Engineer: A glutamate on a helix, ringed by nanobody loops, marks this site on the DUF7344 domain-containing protein from Halorientalis.

The target is: MATHTVNTRSSGEGDLELPPDVVDSLLASPARRRILRQLRNAGEAMPVDDLAAAVAASAAHGEGTDTAAGEGEAVPTDRQRARADIYQRHLPRLTETGVVTFDSRLGTVEYTGGPRLTERLDEEP

The starting nanobody is: QLQLVESGGGLVQAGGSMRLSCAASRNIVFWDVGWHRQAPGKQRELVAKINILSTDYADSVKGRFTISRDNTKNTVYLQMNSLKVEDTAVYYCAAYSFLLEEWYWGQGTQVTVSS

In silico complex, binder last:
């Protein structure tokens, strides 16, 4: 799948056009949507460890209410599992597509998706 | 879209050391990256693999070879110590694209260990 339809880096913003099927693939995972929203809403780079804590804390906060998604998919049981899932299940695709940027020195991640992905992310239930 | 360029191969005497480098044209920190080798008349075999969480080695090289990376240079290394004649092979760097679900390969670098 080629992304050559993206304009040359004219401004350096996250205005990267991804093929629709790649966007669909990124957004197919409820856990991945949650991660993207956390990073978009942070508006700045954050440590992967803090992201894992936020994902785990989300689960704890919502335990008093039934989640529409299955517990295993939407809410990891602990921070260590969340961290491993982020590194092994999510960051490979998110960084390869360029919608998330990883700084290996700091262990930080940042949302770098363009307006189209952001718009789709806001439209999801 | 990904280019992998191996370097560092050559001729070395048995018992010697050599370091191979694999420079990637983009960030590969989350990719599965490995060194494979193919000796004359043999099938290509995985020698060492690295990803963000772990490393793994073929039994025949454990304790002698070390895979590592420098993420600031998008480069993966294979340090080869206590080299043996049976380590003679073409060594290939390979990286797995999770987006395309396929492997990218370098062109290979020859390592020749003489007795």
């Amino acid at each position: 799948m080629a992304t050559h339809t993206v304009n040359t880096r004219s401004s350096g913003e996250g205005d990267l056009e991804l093929p629709p099927d790649v966007v669909d693939s990124l957004l197919a995972s409820p856990a991945r949507r949650r991660i993207l929203r956390q990073l978009r809403n942070a508006g700045e780079a954050m440590p992967v460890d803090d992201l894992a804590a936020a994902v785990a804390a989300s689960a704890a906060h919502g335990e008093g209410t039934d989640t529409a998604a299955g517990e295993g998919e939407a809410v990891p049981t602990d921070r260590q599992r969340a961290r491993a899932d982020i590194y092994q299940r999510h960051l490979p695709r998110l960084t390869e597509t360029g919608v998330v940027t990883f700084d290996s020195r700091l262990g930080t991640v940042e949302y770098t998706g363009g307006p189209r992905l952001t718009e789709r992310l806001d439209e999801e239930p | 879209q990904l280019q992998l360029v191996e370097s560092g191969g050559g001729l070395v005497q048995a018992g010697g050391s050599m370091r191979l480098s694999c420079a990637a044209s983009r960030n590969i920190v989350f990719w599965d990256v490995g060194w494979h080798r193919q000796a004359p008349g043999k099938q290509r075999e995985l020698v060492a693999k690295i990803n963000i969480l772990s490393t793994d080695y073929a039994d025949s090289v454990k304790g002698r070879f070390t895979i590592s990376r420098d993420n600031t240079k998008n480069t993966v290394y294979l340090q080869m110590n206590s080299l043996k004649v049976e380590d003679t092979a073409v060594y290939y760097c390979a990286a797995y694209s999770f987006l395309l679900e396929e492997w990218y390969w370098g062109q290979g670098t020859q390592v020749t260990v003489s007795s």

How are substitutions in this binder judged?

Analyst: Structures and binding effects alike are computed, not measured. That glutamate is target E96. Numbering is sequential along each chain, with no antibody scheme.

Engineer: Does R26P/S97I/L99F/L100F undermine what the starting binder does well?

Analyst: Yes, it undermines predicted binding. Binder R26, S97 and L99 originally hydrogen-bond with target E96, which L100 only grazes. The candidate has no reliable pose, and no single substitution can be blamed.

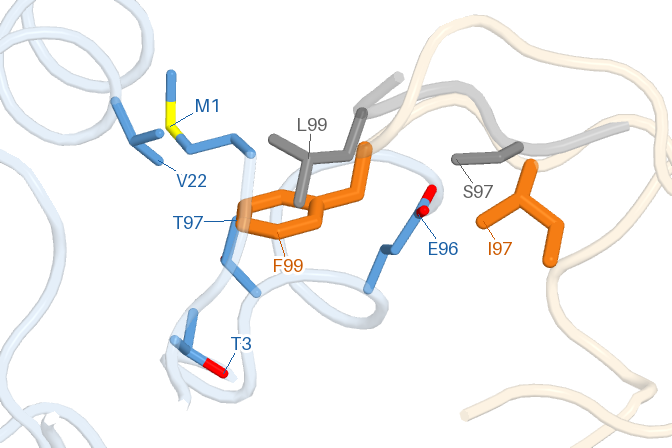
L99F and S97I are overlaid near target V22, E96 and T97, with old side chains gray, new ones orange and target residues blue. Dashes in these pictures mark polar contacts in a single prediction; the text goes by what most predictions agree on, which may be fewer bonds.

Engineer: Is F30D a tighter or looser binder than the parent sequence?

Analyst: Far looser, as modelled. F30, in CDR1, rests against target Y87, L91, P92, T95 and F102. Aspartate yields no dependable placement, probably because burying charge in this largely nonpolar patch is costly.

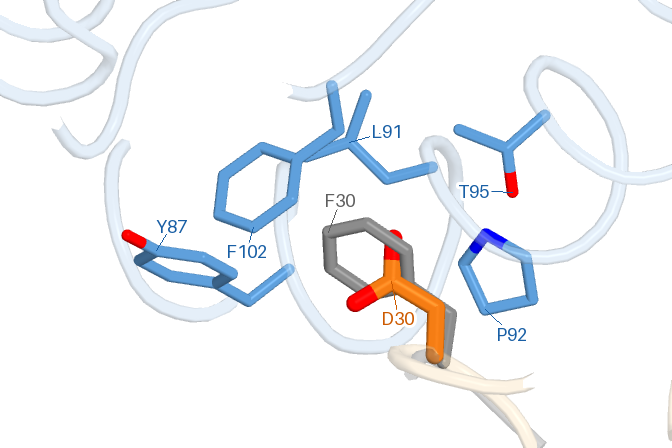
F30D is overlaid near target Y87, L91 and F102.

Engineer: In what direction, if any, would F30R move binding?

Analyst: Sharply downward, in the prediction. No convincing complex emerges, suggesting that the patch around binder F30 accepts positive charge no better than negative.

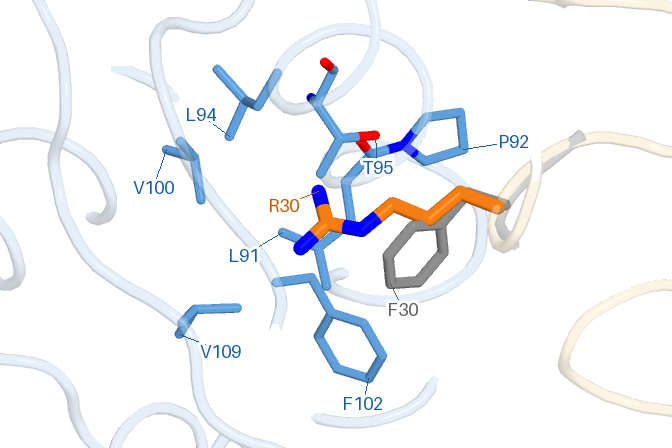
F30R is overlaid near target L91, T95 and F102.

Engineer: Does V29K/F30Y/L53V/L100Y undermine the parent sequence?

Analyst: Yes, predicted binding weakens. In the parent sequence, V29 and F30 meet target F102, and L53 meets target Q88. Added polarity near F102 may hurt, but the new arrangement is uncertain and the effects are inseparable.

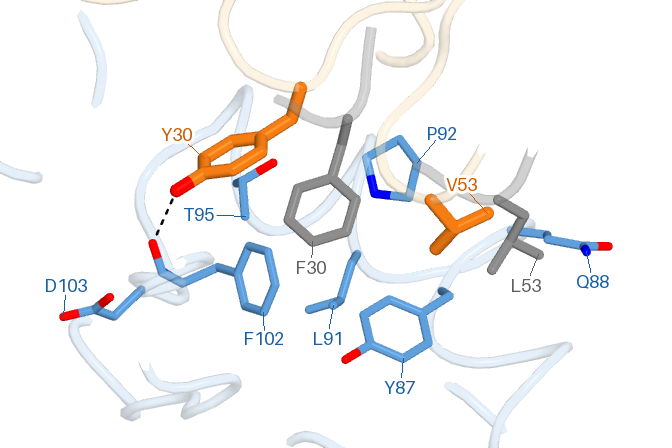
F30Y and L53V appear with target Y87, Q88 and F102.

Engineer: Is F98H tighter or looser?

Analyst: Tighter, by prediction, and it becomes the parent sequence. This CDR3 residue keeps its packing against target P92 and its backbone hydrogen bond to E96, adding another to R93. Binder L99 also gains contact with R93. A more polar ring may suit these charged surroundings.

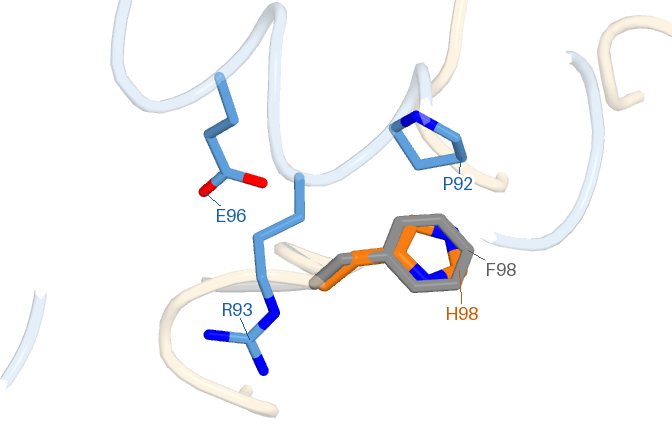
F98H appears with target P92, R93 and E96.

Engineer: Which way, if any, would L100R move binding?

Analyst: Predicted binding stays put, so L100 remains. Either side chain only brushes target E96, which probably explains the indifference.

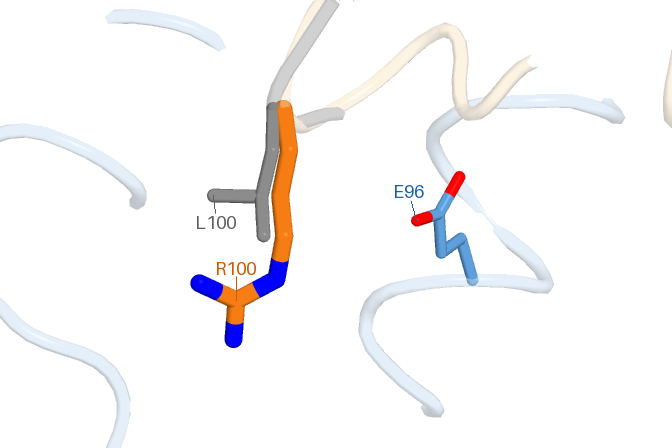
L100R appears with target E96.

Engineer: Does R26I/L53N/L99S/L100I undermine the parent sequence?

Analyst: Yes, modelled binding falls steeply. Beforehand, binder R26 hydrogen-bonds to target E96's backbone, L53 meets target Q88, and L99 lies against target R93, E96 and T97. Replacing the contacting leucines with polar residues could cost packing, but the candidate cannot be placed reliably.

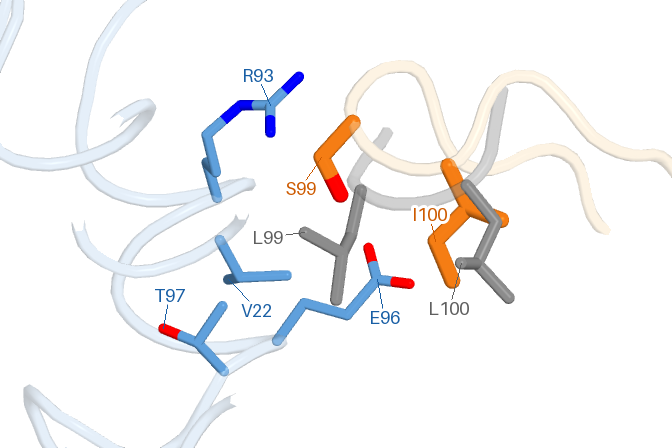
L99S and L100I are overlaid near target R93, E96 and T97.

Engineer: Is L99G tighter or looser?

Analyst: Looser, as computed. Glycine loses leucine's contacts and merely grazes target Q88. The binder shifts, gaining contacts with target A84 and Q88, while its R26 and W31 leave E96 and its V29 leaves F102. Leucine's bulk may hold the loop in register.

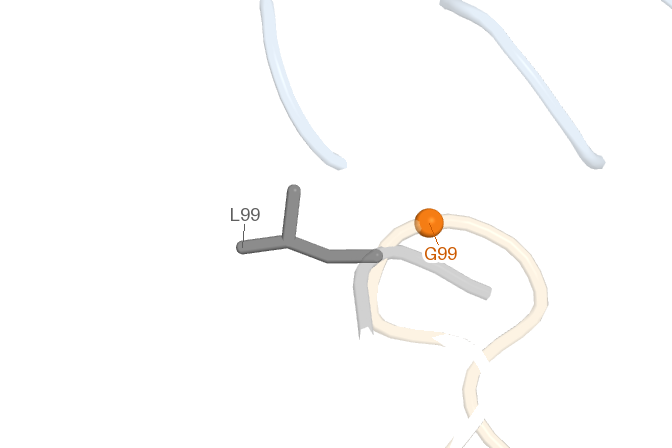
L99G is shown with the old binder overlaid on the new pose.

Engineer: Where would R26Q/F30R/H98Y/E101H move binding?

Analyst: Far downward, in the prediction, with no trustworthy pose. The candidate removes the charge behind binder E101's salt bridge to target R93. F30R is already damaging alone, though, so the others' share is unknown.

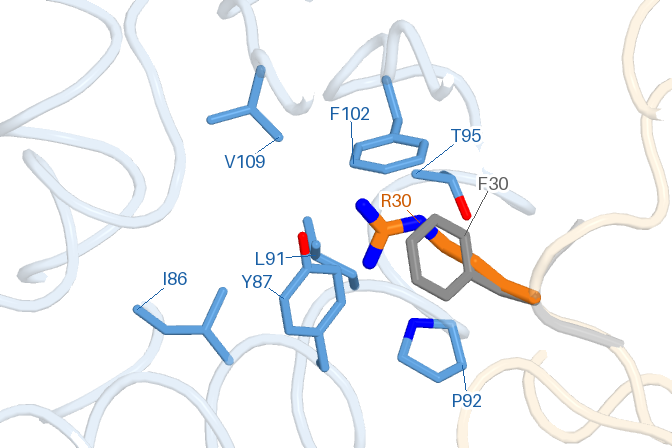
F30R is overlaid near target Y87, L91 and F102.

Engineer: Does F30N undermine the parent sequence?

Analyst: Yes, it lowers expected affinity. Of phenylalanine's target patch, asparagine reaches only T95. The binder shifts, its I52 moving from target Y87 to F102. Even uncharged polarity seems poorly suited here.

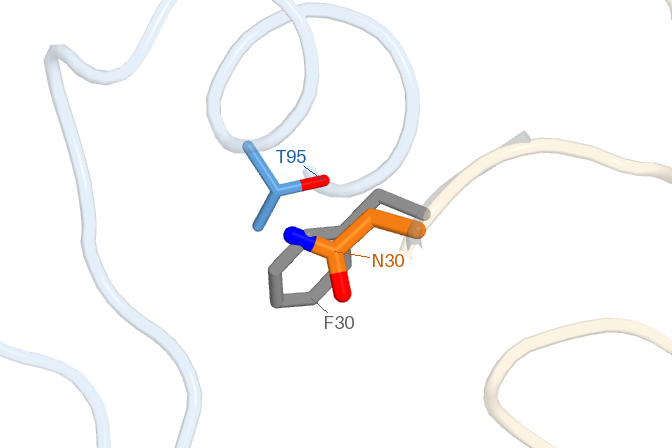
F30N is shown in an overlay with target T95.

Engineer: Is F30L tighter or looser?

Analyst: Far tighter, as modelled, and it joins F98H in the parent sequence. Leucine keeps target Y87, L91, P92, T95 and F102. Binder V29 gains target S104 and L53 gains target A84, while binder R26 and N71 lose hydrogen bonds. The contacts alone don't explain so large a gain; perhaps a smaller hydrophobic side chain seats more comfortably.

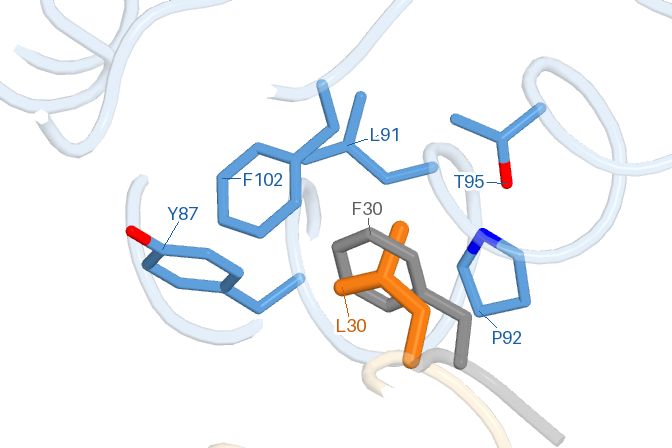
F30L appears with target Y87, L91, P92, T95 and F102.

Engineer: In what direction would L99I move binding?

Analyst: Downward, by prediction. Isoleucine touches target P92, R93 and E96, but loses T97 and the backbone hydrogen bond to E96. Binder L30 also loses target Y87. Branching next to the backbone may disturb the loop.

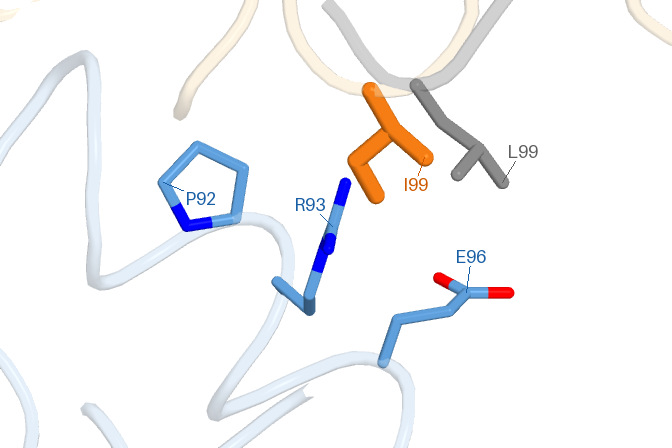
L99I is shown in an overlay with target P92, R93 and E96.

Engineer: Does W31P undermine the parent sequence?

Analyst: Yes, predicted binding suffers severely. W31, in CDR1, leans against target E96, whereas proline leaves the pose unresolved. Losing the large ring and constraining the backbone could both contribute.

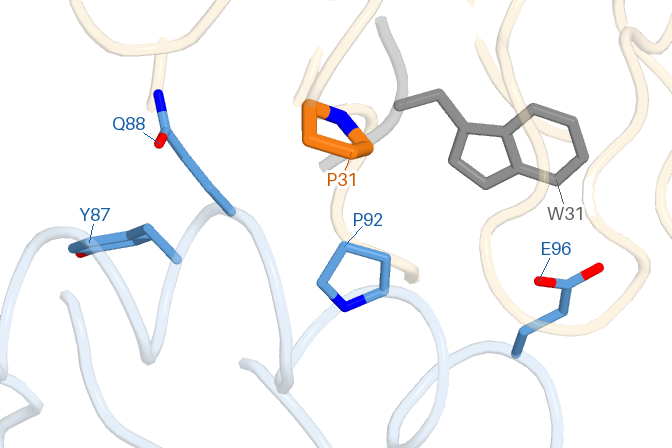
W31P appears with target Y87, P92 and E96.

Engineer: Is R26N/I52F/L53I/H98Q tighter or looser?

Analyst: Tighter, as computed, and this becomes the parent sequence. In CDR2, F52 keeps target Y87 and adds F102 and S104, which binder V29 relinquishes, while I53 retains target A84, Y87 and Q88. Binder Q98 keeps its backbone bonds, and its amide adds hydrogen bonds to the target backbone at Q88 and R93. Binder position 26 goes from marginal contact to nothing steady. F52 and Q98 are plausible contributors, but neither is isolated.

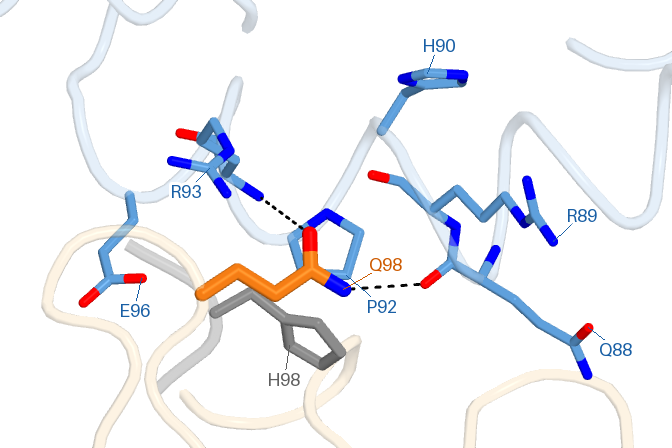
H98Q appears with target Q88, P92, R93 and E96.

Engineer: Which way would E101W move binding?

Analyst: Downward, as modelled. This CDR3 position trades its salt bridge with target R93 for simple packing, and binder Q98 loses its bonds to the target backbone. Binder V29 regains target F102 and S104, apparently too little to replace those polar interactions.

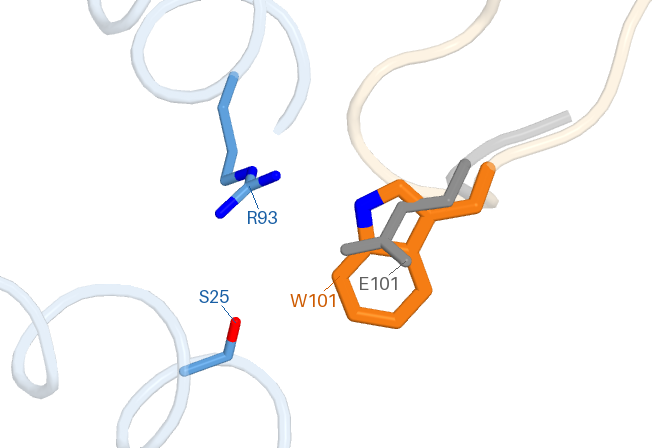
E101W appears with target S25 and R93.

Engineer: Does L30D undermine the parent sequence?

Analyst: Yes, expected affinity drops greatly. Leucine covers the patch around target L91, while aspartate again gives no credible placement, consistent with a penalty for burying charge.

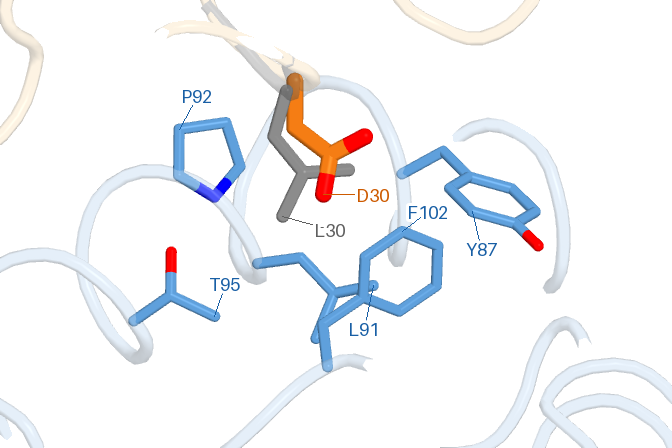
L30D is overlaid near target Y87, L91 and F102.

Engineer: Is F52W tighter or looser?

Analyst: Neither; predicted affinity roughly matches the parent sequence, so F52 stays. Tryptophan keeps target Y87, F102 and S104 and adds a hydrogen bond to Y87. That bond may merely replace one with water.

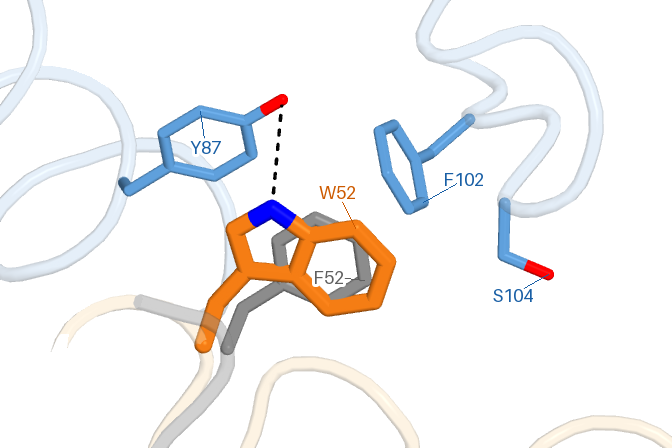
F52W appears with target Y87, F102 and S104.

Engineer: In what direction would S97L move binding?

Analyst: Steeply downward, by prediction. S97, in CDR3, hydrogen-bonds to target E96. Leucine lacks the hydroxyl and may crowd the site, though there is no reliable pose to confirm this.

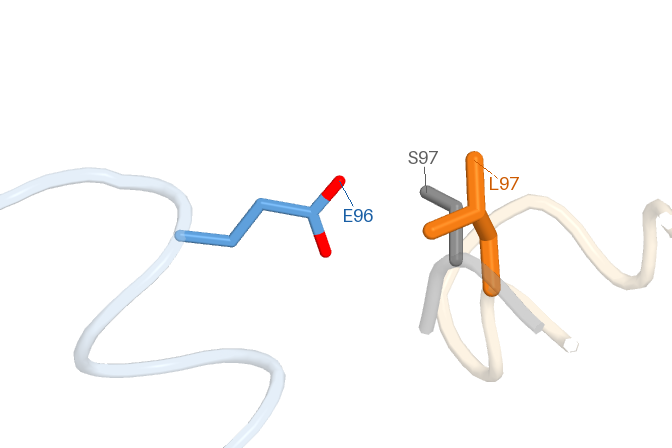
S97L is overlaid near target E96.

Engineer: Which design comes out best overall?

Analyst: The one carrying R26N/F30L/I52F/L53I/F98Q, with a confidently modelled interface and far better predicted binding than the start.

Its sequence is: QLQLVESGGGLVQAGGSMRLSCAASNNIVLWDVGWHRQAPGKQRELVAKINFISTDYADSVKGRFTISRDNTKNTVYLQMNSLKVEDTAVYYCAAYSQLLEEWYWGQGTQVTVSS

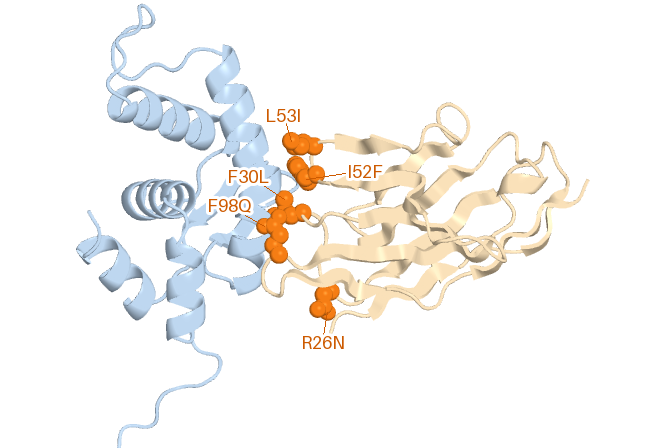
The final complex shows the target in pale blue, the binder in pale orange and substituted side chains as orange spheres.

Engineer: What does this target want from a binder?

Analyst: The predictions favor a hydrophobic side chain at binder position 30, leucine best among those tried, against target Y87, L91, P92, T95 and F102. Beside it, phenylalanine and tryptophan serve about equally at 52, with an aliphatic residue at 53.

Around target E96, they favor binder W31 for packing, S97 as a small hydrogen-bond donor, and L99 for both packing and a backbone bond. Toward target R93, they favor a polar residue at binder 98, glutamine in the best design, and the negative charge of E101. Binder positions 26 and 100 appear peripheral.

They disfavor charged or polar residues at 30, proline at 31, leucine at 97, glycine or isoleucine at 99, and trading the salt bridge at 101 for aromatic bulk.